The target is a winged helix-turn-helix domain-containing protein.

Target sequence: MEFIKPRRKITYKERIQQIGELLNKYGEVSQIDLFKKWQITPHYIRTLLLYAKQVYTYAEYDEENGVLYIPERKQKGEASNE

Starting nanobody, numbered sequentially along the chain: QVQLQESGGGLVMTGGSLRLSCAVSGRTSNIFFMAWFRQAPGKEREFVSGMTWDISYSYSADSVKDRFTISRDKTKNTVYLQMNSLKPEDTAVYYCAALGLDGTGPADDSEAYYYWGQGTQVTVSS

Predicted structure:
Amino acid sequence: MEFIKPRRKITYKERIQQIGELLNKYGEVSQIDLFKKWQITPHYIRTLLLYAKQVYTYAEYDEENGVLYIPERKQKGEASNE
Amino acid sequence: QVQLQESGGGLVMTGGSLRLSCAVSGRTSNIFFMAWFRQAPGKEREFVSGMTWDISYSYSADSVKDRFTISRDKTKNTVYLQMNSLKPEDTAVYYCAALGLDGTGPADDSEAYYYWGQGTQVTVSS
């Protein structure tokens, strides 16, 4: 018998915090990853990523690919991904 | 603890322009997004245009995106809606609204908003 899990709404503040956790753990976070995680519209994901860039000032936003990333870690990612 | 007051509404001819203002006071530090909504008689309140408070990211409903521009001046704690090429179907009461970081709903859904102004009437005549 499946268990009905409590539904809890996630605030924008909590989403920005989760973006920071992903950013610091993996060096980047993409719109696609967040869509899979939260199933909210690209509109709100973009809003959250742009706000997160203001909070996590060491990060940059790649508008073309929809990715918030840490530049130092991206240089390492390029070397290791090839 | 945010108070909003709209101004700048009035009567204007088709093709004309108006600029609405929304004075923001109170605890502005938690504002995430500011929006304009409108409501015509017998219709539901609908999203018009909105923008983030701390950064310059904005978007508008498809029906107005080429004619209306939202902006803000944080030194004056004021949000603006520049309305150009006005049409009779733009006739409505226009409301300013604020969404905080504690919000959870879509920023283009009026039910997500806790803070509202009293509205300003815009009437576009033929």

All structures and binding effects here, however plausible, were computed rather than measured.

## Design 1: Ile55Trp, Tyr59Gln

In the nanobody's CDR2, Ile55 lay against target Leu50, Tyr51 and Gln54, and Tyr59 against target His43. With Ile55Trp and Tyr59Gln, predicted binding was weaker. No reliable pose emerged; either added bulk at 55 or the lost ring at 59 could have been responsible.

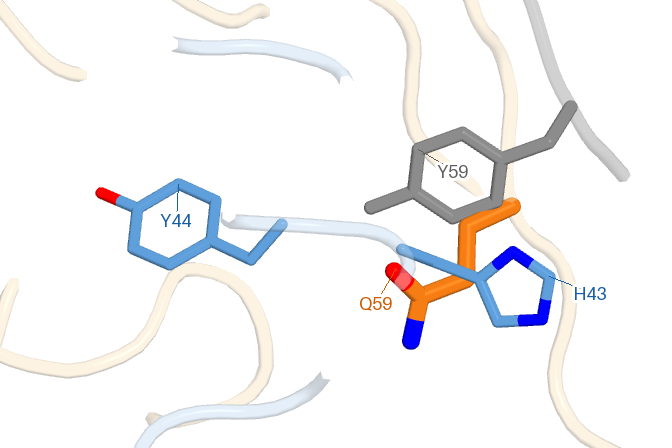
Tyr59Gln, with the old side chain gray, the new one orange, and target His43 and Tyr44 blue. Only one of the repeated predictions is pictured each time, with dashes for its possible hydrogen bonds; the text goes by what most predictions agree on, which may be fewer bonds.

## Design 2: Ile31Val, Asp54Ser, Tyr59Lys

Ile31Val changed a CDR1 residue without a steady contact, Asp54Ser one that grazed target Tyr51 and Gln54, and Tyr59Lys the partner of target His43. This was a poorer predicted binder than the start, with an uncertain pose. Both designs so far had removed Tyr59, suggesting its ring was useful, though neither isolated it.

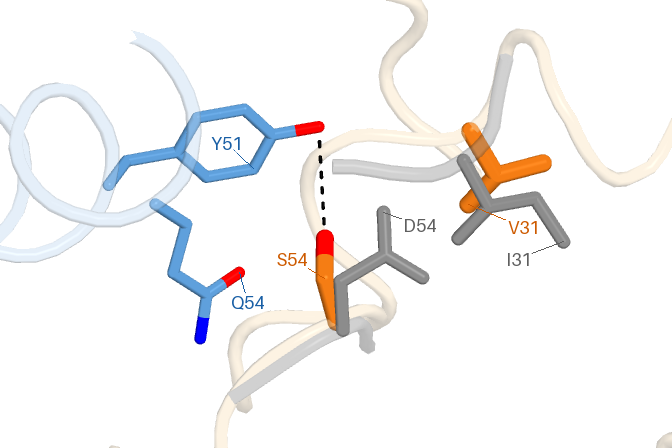
Asp54Ser and Ile31Val with target Tyr51 and Gln54.

## Design 3: Thr104Pro

Thr104Pro replaced a CDR3 residue that rested on target Lys9, Ile10 and Thr11. Computed binding went up, making this the current lead. Pro104 touched only Lys9, but hydrogen bonds shifted: binder Tyr57 gained one to target His43, and the Gly105 backbone switched from target Tyr12 to Tyr44, which binder Ala107 released. Proline restricts the backbone and may have favored a better-fitting loop shape.

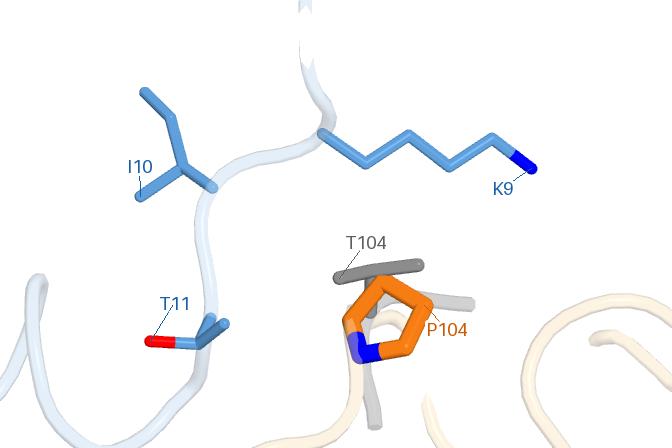
Thr104Pro beside target Lys9, Ile10 and Thr11.

## Design 4: Thr52Leu, Asp108Glu, Ala112Ser

In the current lead, Thr52 only brushed target Thr47, while Asp108 and Ala112 had no lasting contacts. Together, Thr52Leu, Asp108Glu and Ala112Ser were predicted to be strongly deleterious. The nanobody could not be placed reliably, and those sparse contacts did not explain the drop.

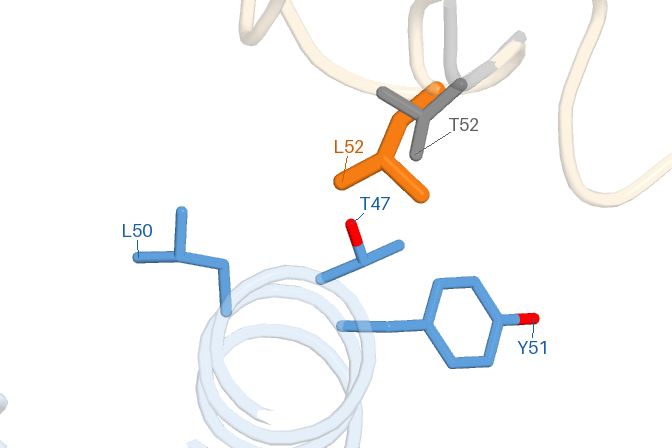
Thr52Leu near target Thr47, Leu50 and Tyr51.

## Design 5: Thr52Leu, Ala107Pro

Thr52Leu, next to target Thr47, was paired with Ala107Pro, where the alanine backbone now hydrogen-bonded to target Tyr12. Predicted binding was weaker than for the current lead. With two replacements and no dependable pose, the cause remained open.

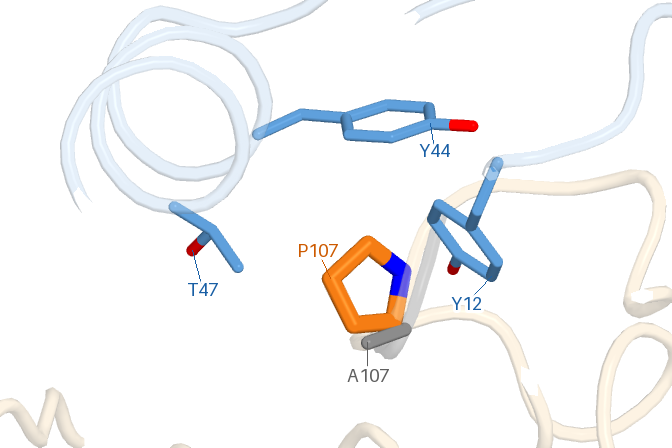
Ala107Pro with target Tyr12, Tyr44 and Thr47.

## Design 6: Ala107Pro

Ala107Pro alone altered that same backbone partner of target Tyr12. Computed binding went down sharply, and the pose was unresolved. Proline lacks an amide hydrogen and limits backbone angles, which this version of CDR3 may have accommodated poorly.

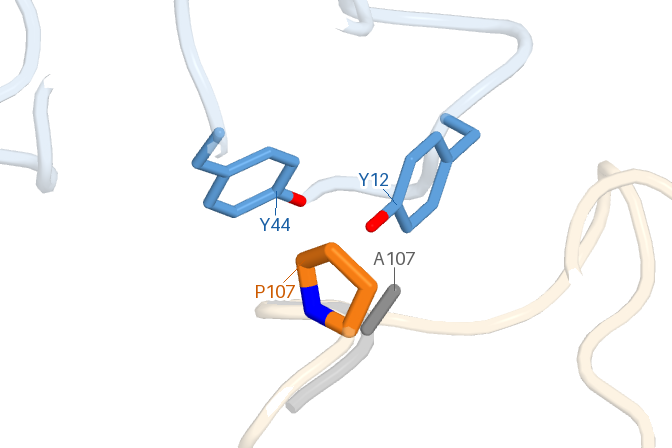
Ala107Pro beside target Tyr12 and Tyr44.

## Design 7: Pro106Phe, Ala107Pro

Pro106Phe replaced a ring lying on target Tyr44, while Ala107Pro again changed the residue bonded to target Tyr12. The result was a much poorer predicted binder, with no trustworthy pose. Since Ala107Pro alone had also cost heavily, phenylalanine's effect was unclear.

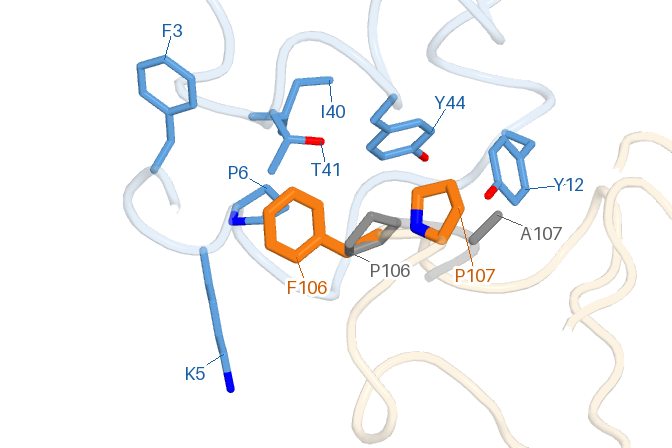
Pro106Phe and Ala107Pro with target residues including Phe3, Tyr12 and Tyr44.

## Design 8: Thr52Leu, Leu99Ala, Gly103Asp

Thr52Leu, at the light contact with target Thr47, was combined with Leu99Ala and Gly103Asp. Binder Leu99 had leaned on target Tyr12, and Gly103 had hydrogen-bonded to it, backbone to backbone. The set was predicted to be beneficial, and all three joined Pro104 in the current lead.

Leu52 packed against target Thr47, Ala99 scarcely reached Tyr12, and Asp103 kept the backbone bond. Binder Leu101 gained packing with target Lys13, while Ile55 left target Leu50. Leucine may have filled space that threonine could not, but no single replacement could be credited yet.

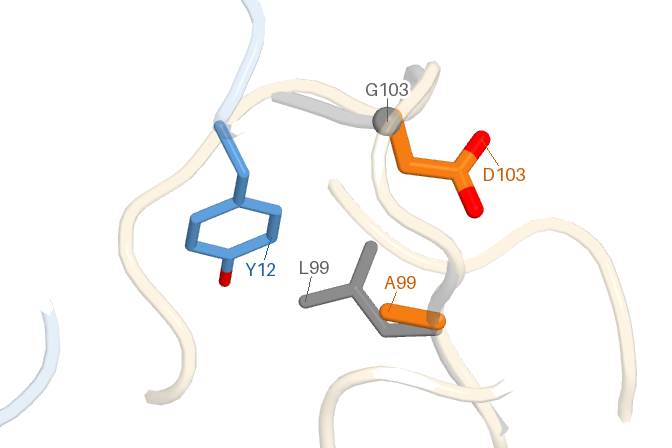
Gly103Asp and Leu99Ala around target Tyr12.

## Design 9: Asp108Glu, Ala112Ser

Asp108Glu and Ala112Ser changed two CDR3 residues without persistent target contacts. Predicted binding was stronger, so both were kept. Glu108 merely grazed target His43 and Ser112 had no steady partner, leaving the gain unexplained. The current lead now held every replacement from design 4, so their effect evidently depended on the surrounding sequence.

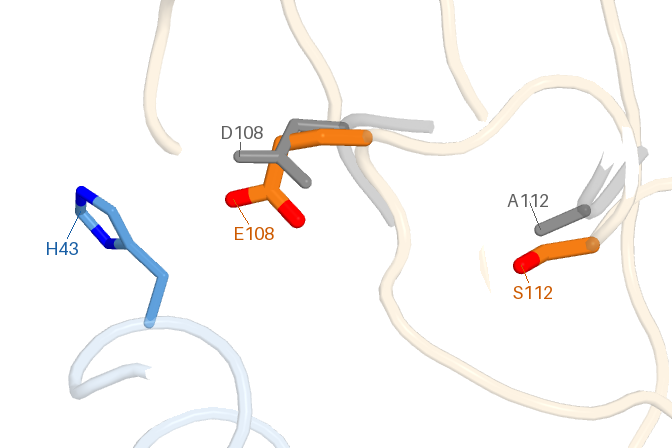
Asp108Glu and Ala112Ser with target His43.

## Design 10: Asp103Gly, Pro104Tyr

Asp103Gly reverted a backbone partner of target Tyr12, and Pro104Tyr replaced the proline against target Lys9. Computed binding fell steeply. Both contacts survived and new backbone bonds to Tyr12 appeared, but binder Ala107 lost its own. Binder Tyr57 also lost its bond to target His43, and Leu101 its packing on target Lys13. A more flexible loop may have settled less favorably.

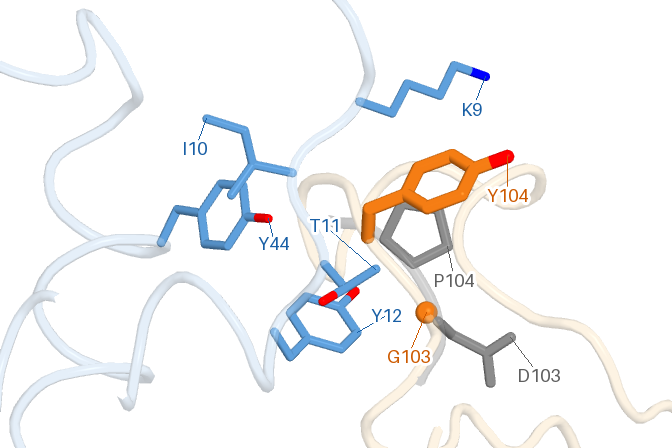
Pro104Tyr and Asp103Gly with target Lys9 through Tyr12, and Tyr44.

## Design 11: Leu52Thr

Leu52Thr restored threonine where leucine sat against target Thr47. The reversion was predicted to be deleterious. Thr52 hardly reached Thr47, although binder Ile55 regained target Leu50. This isolated position 52 and suggested that, in this background, the longer nonpolar side chain fitted the target helix better.

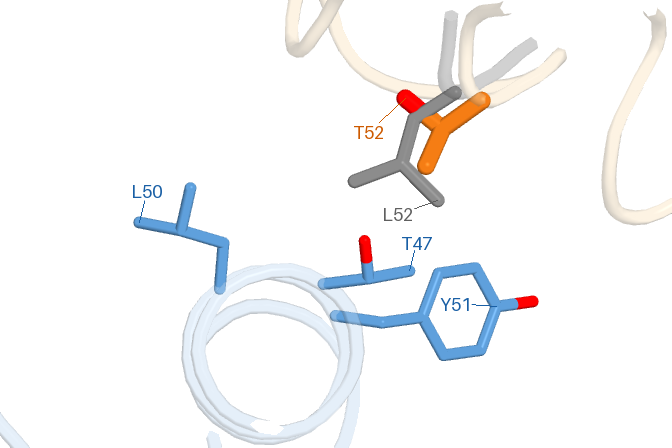
Leu52Thr facing target Thr47, Leu50 and Tyr51.

## Design 12: Ala107Pro

Ala107Pro was tried on the current lead, whose alanine still made a backbone hydrogen bond to target Tyr12. It gave a better predicted binder and was carried forward. Pro107 traded that bond for packing on target Tyr12 and Tyr44, and binder Leu101 and Asp103 also closed against Tyr12.

Proline rings sit well on aromatic faces. Given design 6, however, that fit probably depended on some of the five replacements adopted since.

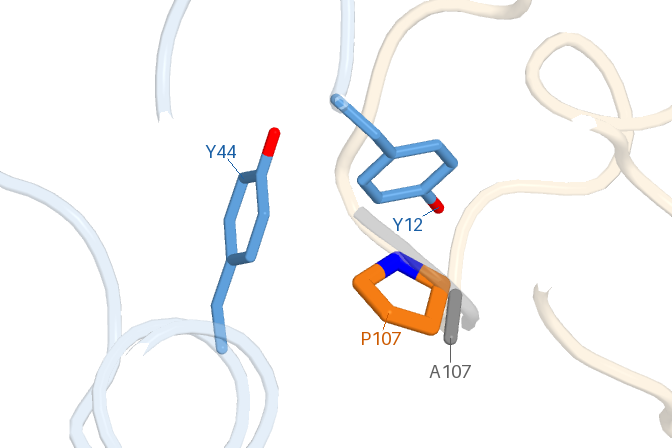
Ala107Pro with target Tyr12 and Tyr44.

## Design 13: Leu101Trp

Leu101Trp enlarged a residue that hydrogen-bonded to the backbones of target Tyr12 and Lys13 and packed against both, plus Tyr51. Predicted binding was far weaker. Trp101 kept target Lys13 and Tyr51 and reached Ile16, but lost Tyr12 entirely. Binder Asp54 gained a hydrogen bond to target Tyr51, while Tyr57 lost its bond to target His43. The bulky indole probably disturbed the backbone pairing.

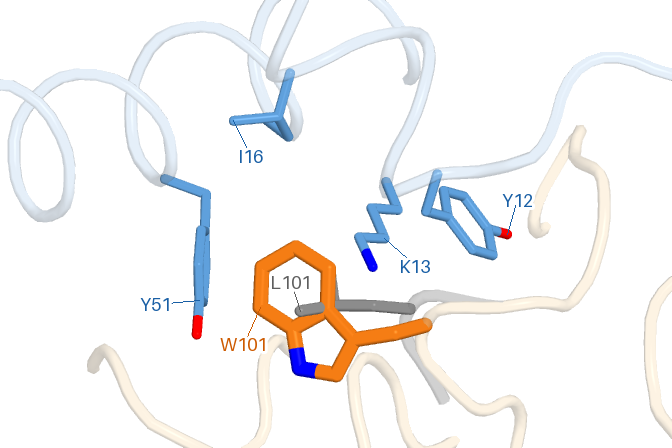
Leu101Trp among target Tyr12, Lys13, Ile16 and Tyr51.

## Design 14: Tyr59Leu, Asp102Tyr, Asp103Leu

Tyr59Leu removed the ring against target His43, Asp102Tyr a salt bridge to target Lys13, and Asp103Leu an aspartate touching target Tyr12. The combination was predicted to be highly deleterious, and no reliable pose was found. Losing the charge pair was one plausible cause, though it was not tested alone.

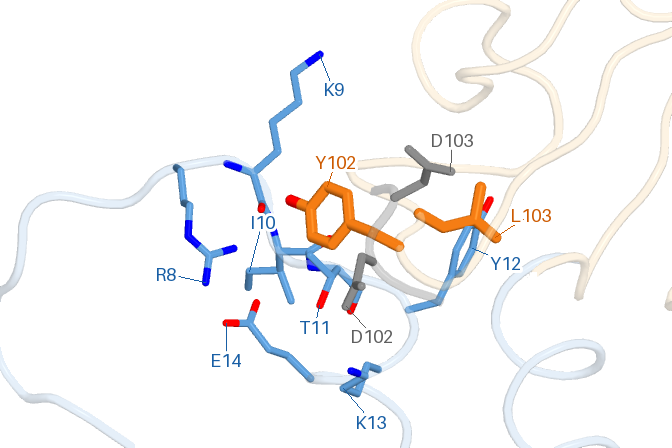
Asp103Leu and Asp102Tyr laid onto the earlier design's pose, beside target Arg8 through Glu14.

## Design 15: Phe33Leu, Asp103Gly, Gly105Arg

Binder Phe33 touched target Thr47, Asp103 engaged target Tyr12, and the Gly105 backbone hydrogen-bonded to target Tyr44. With Phe33Leu, Asp103Gly and Gly105Arg, computed binding went far down and the pose became uncertain. Arginine may have crowded the loop where glycine fitted, but either other replacement could have contributed.

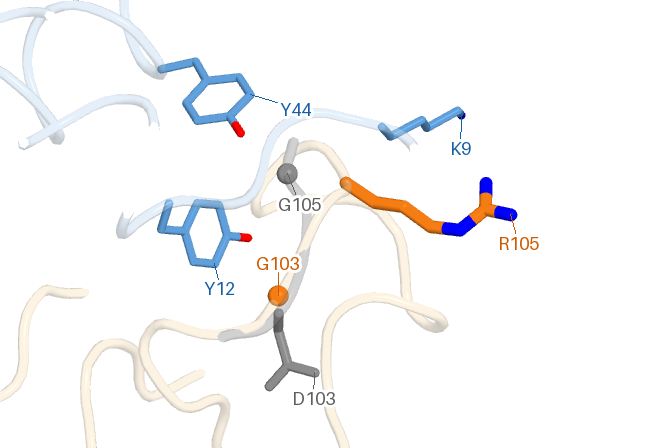
Gly105Arg and Asp103Gly near target Lys9, Tyr12 and Tyr44.

## Design 16: Ile55Leu, Pro104Trp

Ile55Leu changed the contact with target Tyr51 and Gln54, and Pro104Trp the one with target Lys9. This was a poorer predicted binder. Leu55 exchanged target Tyr51 for Leu50, and Trp104 added target Thr11. Binder Gly105 gained a bond to target Tyr12, but Leu101 and Pro107 stopped packing there, and binder Glu111 lost its salt bridge to Lys9. As in design 10, removing proline may have reshaped CDR3.

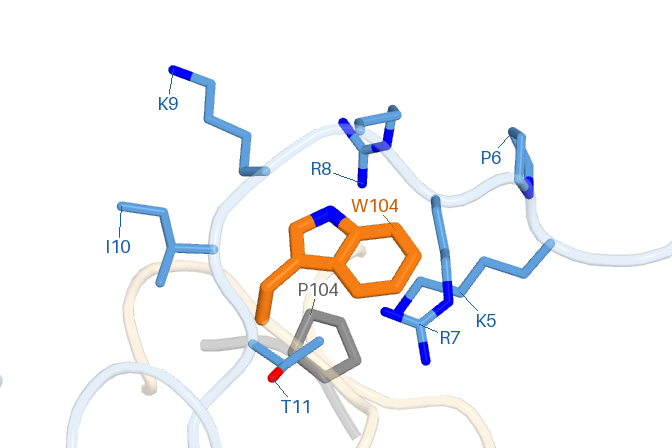
Pro104Trp along target Lys5 through Thr11.

## Design 17: Leu52Ala, Asp103Met

Leu52Ala shortened a side chain now touching target Thr47 and Tyr51, while Asp103Met changed a partner of target Tyr12. Predicted binding was much weaker, with no dependable pose. Lost packing at 52 would agree with design 11, although methionine's share was unknown.

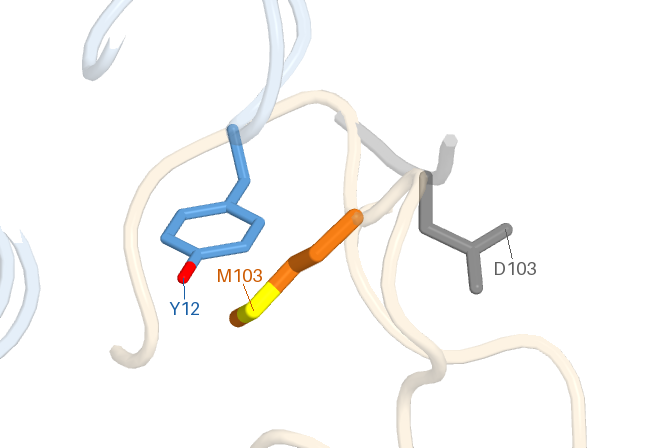
Asp103Met beside target Tyr12.

## The final design and what the predictions favored

Design 12 was the best overall, a far better predicted binder than the start, with a confidently modelled interface. It carried Thr52Leu, Leu99Ala, Gly103Asp, Thr104Pro, Ala107Pro, Asp108Glu and Ala112Ser.

Final sequence: QVQLQESGGGLVMTGGSLRLSCAVSGRTSNIFFMAWFRQAPGKEREFVSGMLWDISYSYSADSVKDRFTISRDKTKNTVYLQMNSLKPEDTAVYYCAAAGLDDPGPPEDSESYYYWGQGTQVTVSS

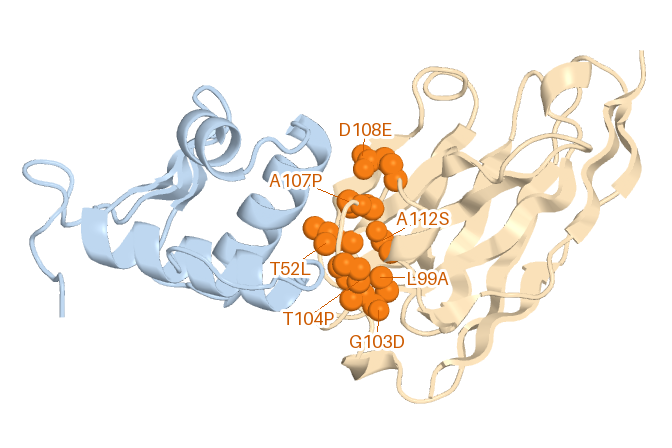
The final complex, with the target pale blue, the nanobody pale orange, and side chains that differ from the start as orange spheres.

Along the target helix from His43 to Gln54, the predictions favored aromatic and nonpolar binder side chains: Phe32, Phe33, Leu52, Ile55, Tyr57 and Tyr59. Of these, only leucine at 52 was supported by an isolated comparison.

In CDR3, they favored Leu101 and Asp103 pairing with the target backbone around Tyr12, and acidic Asp102 and Glu111 meeting target Lys13 and Lys9, respectively. The compact run of Pro104, Gly105, Pro106 and Pro107 fitted against target Lys9, Tyr12 and Tyr44.

The predictions argued against tryptophan at binder position 101 and smaller residues at 52. Large aromatics at 104 and loss of Tyr59 or Asp103 were also disfavored, though only tested in combinations. Pro107 helped only after other positions had changed, so it should not be transferred without its supporting sequence.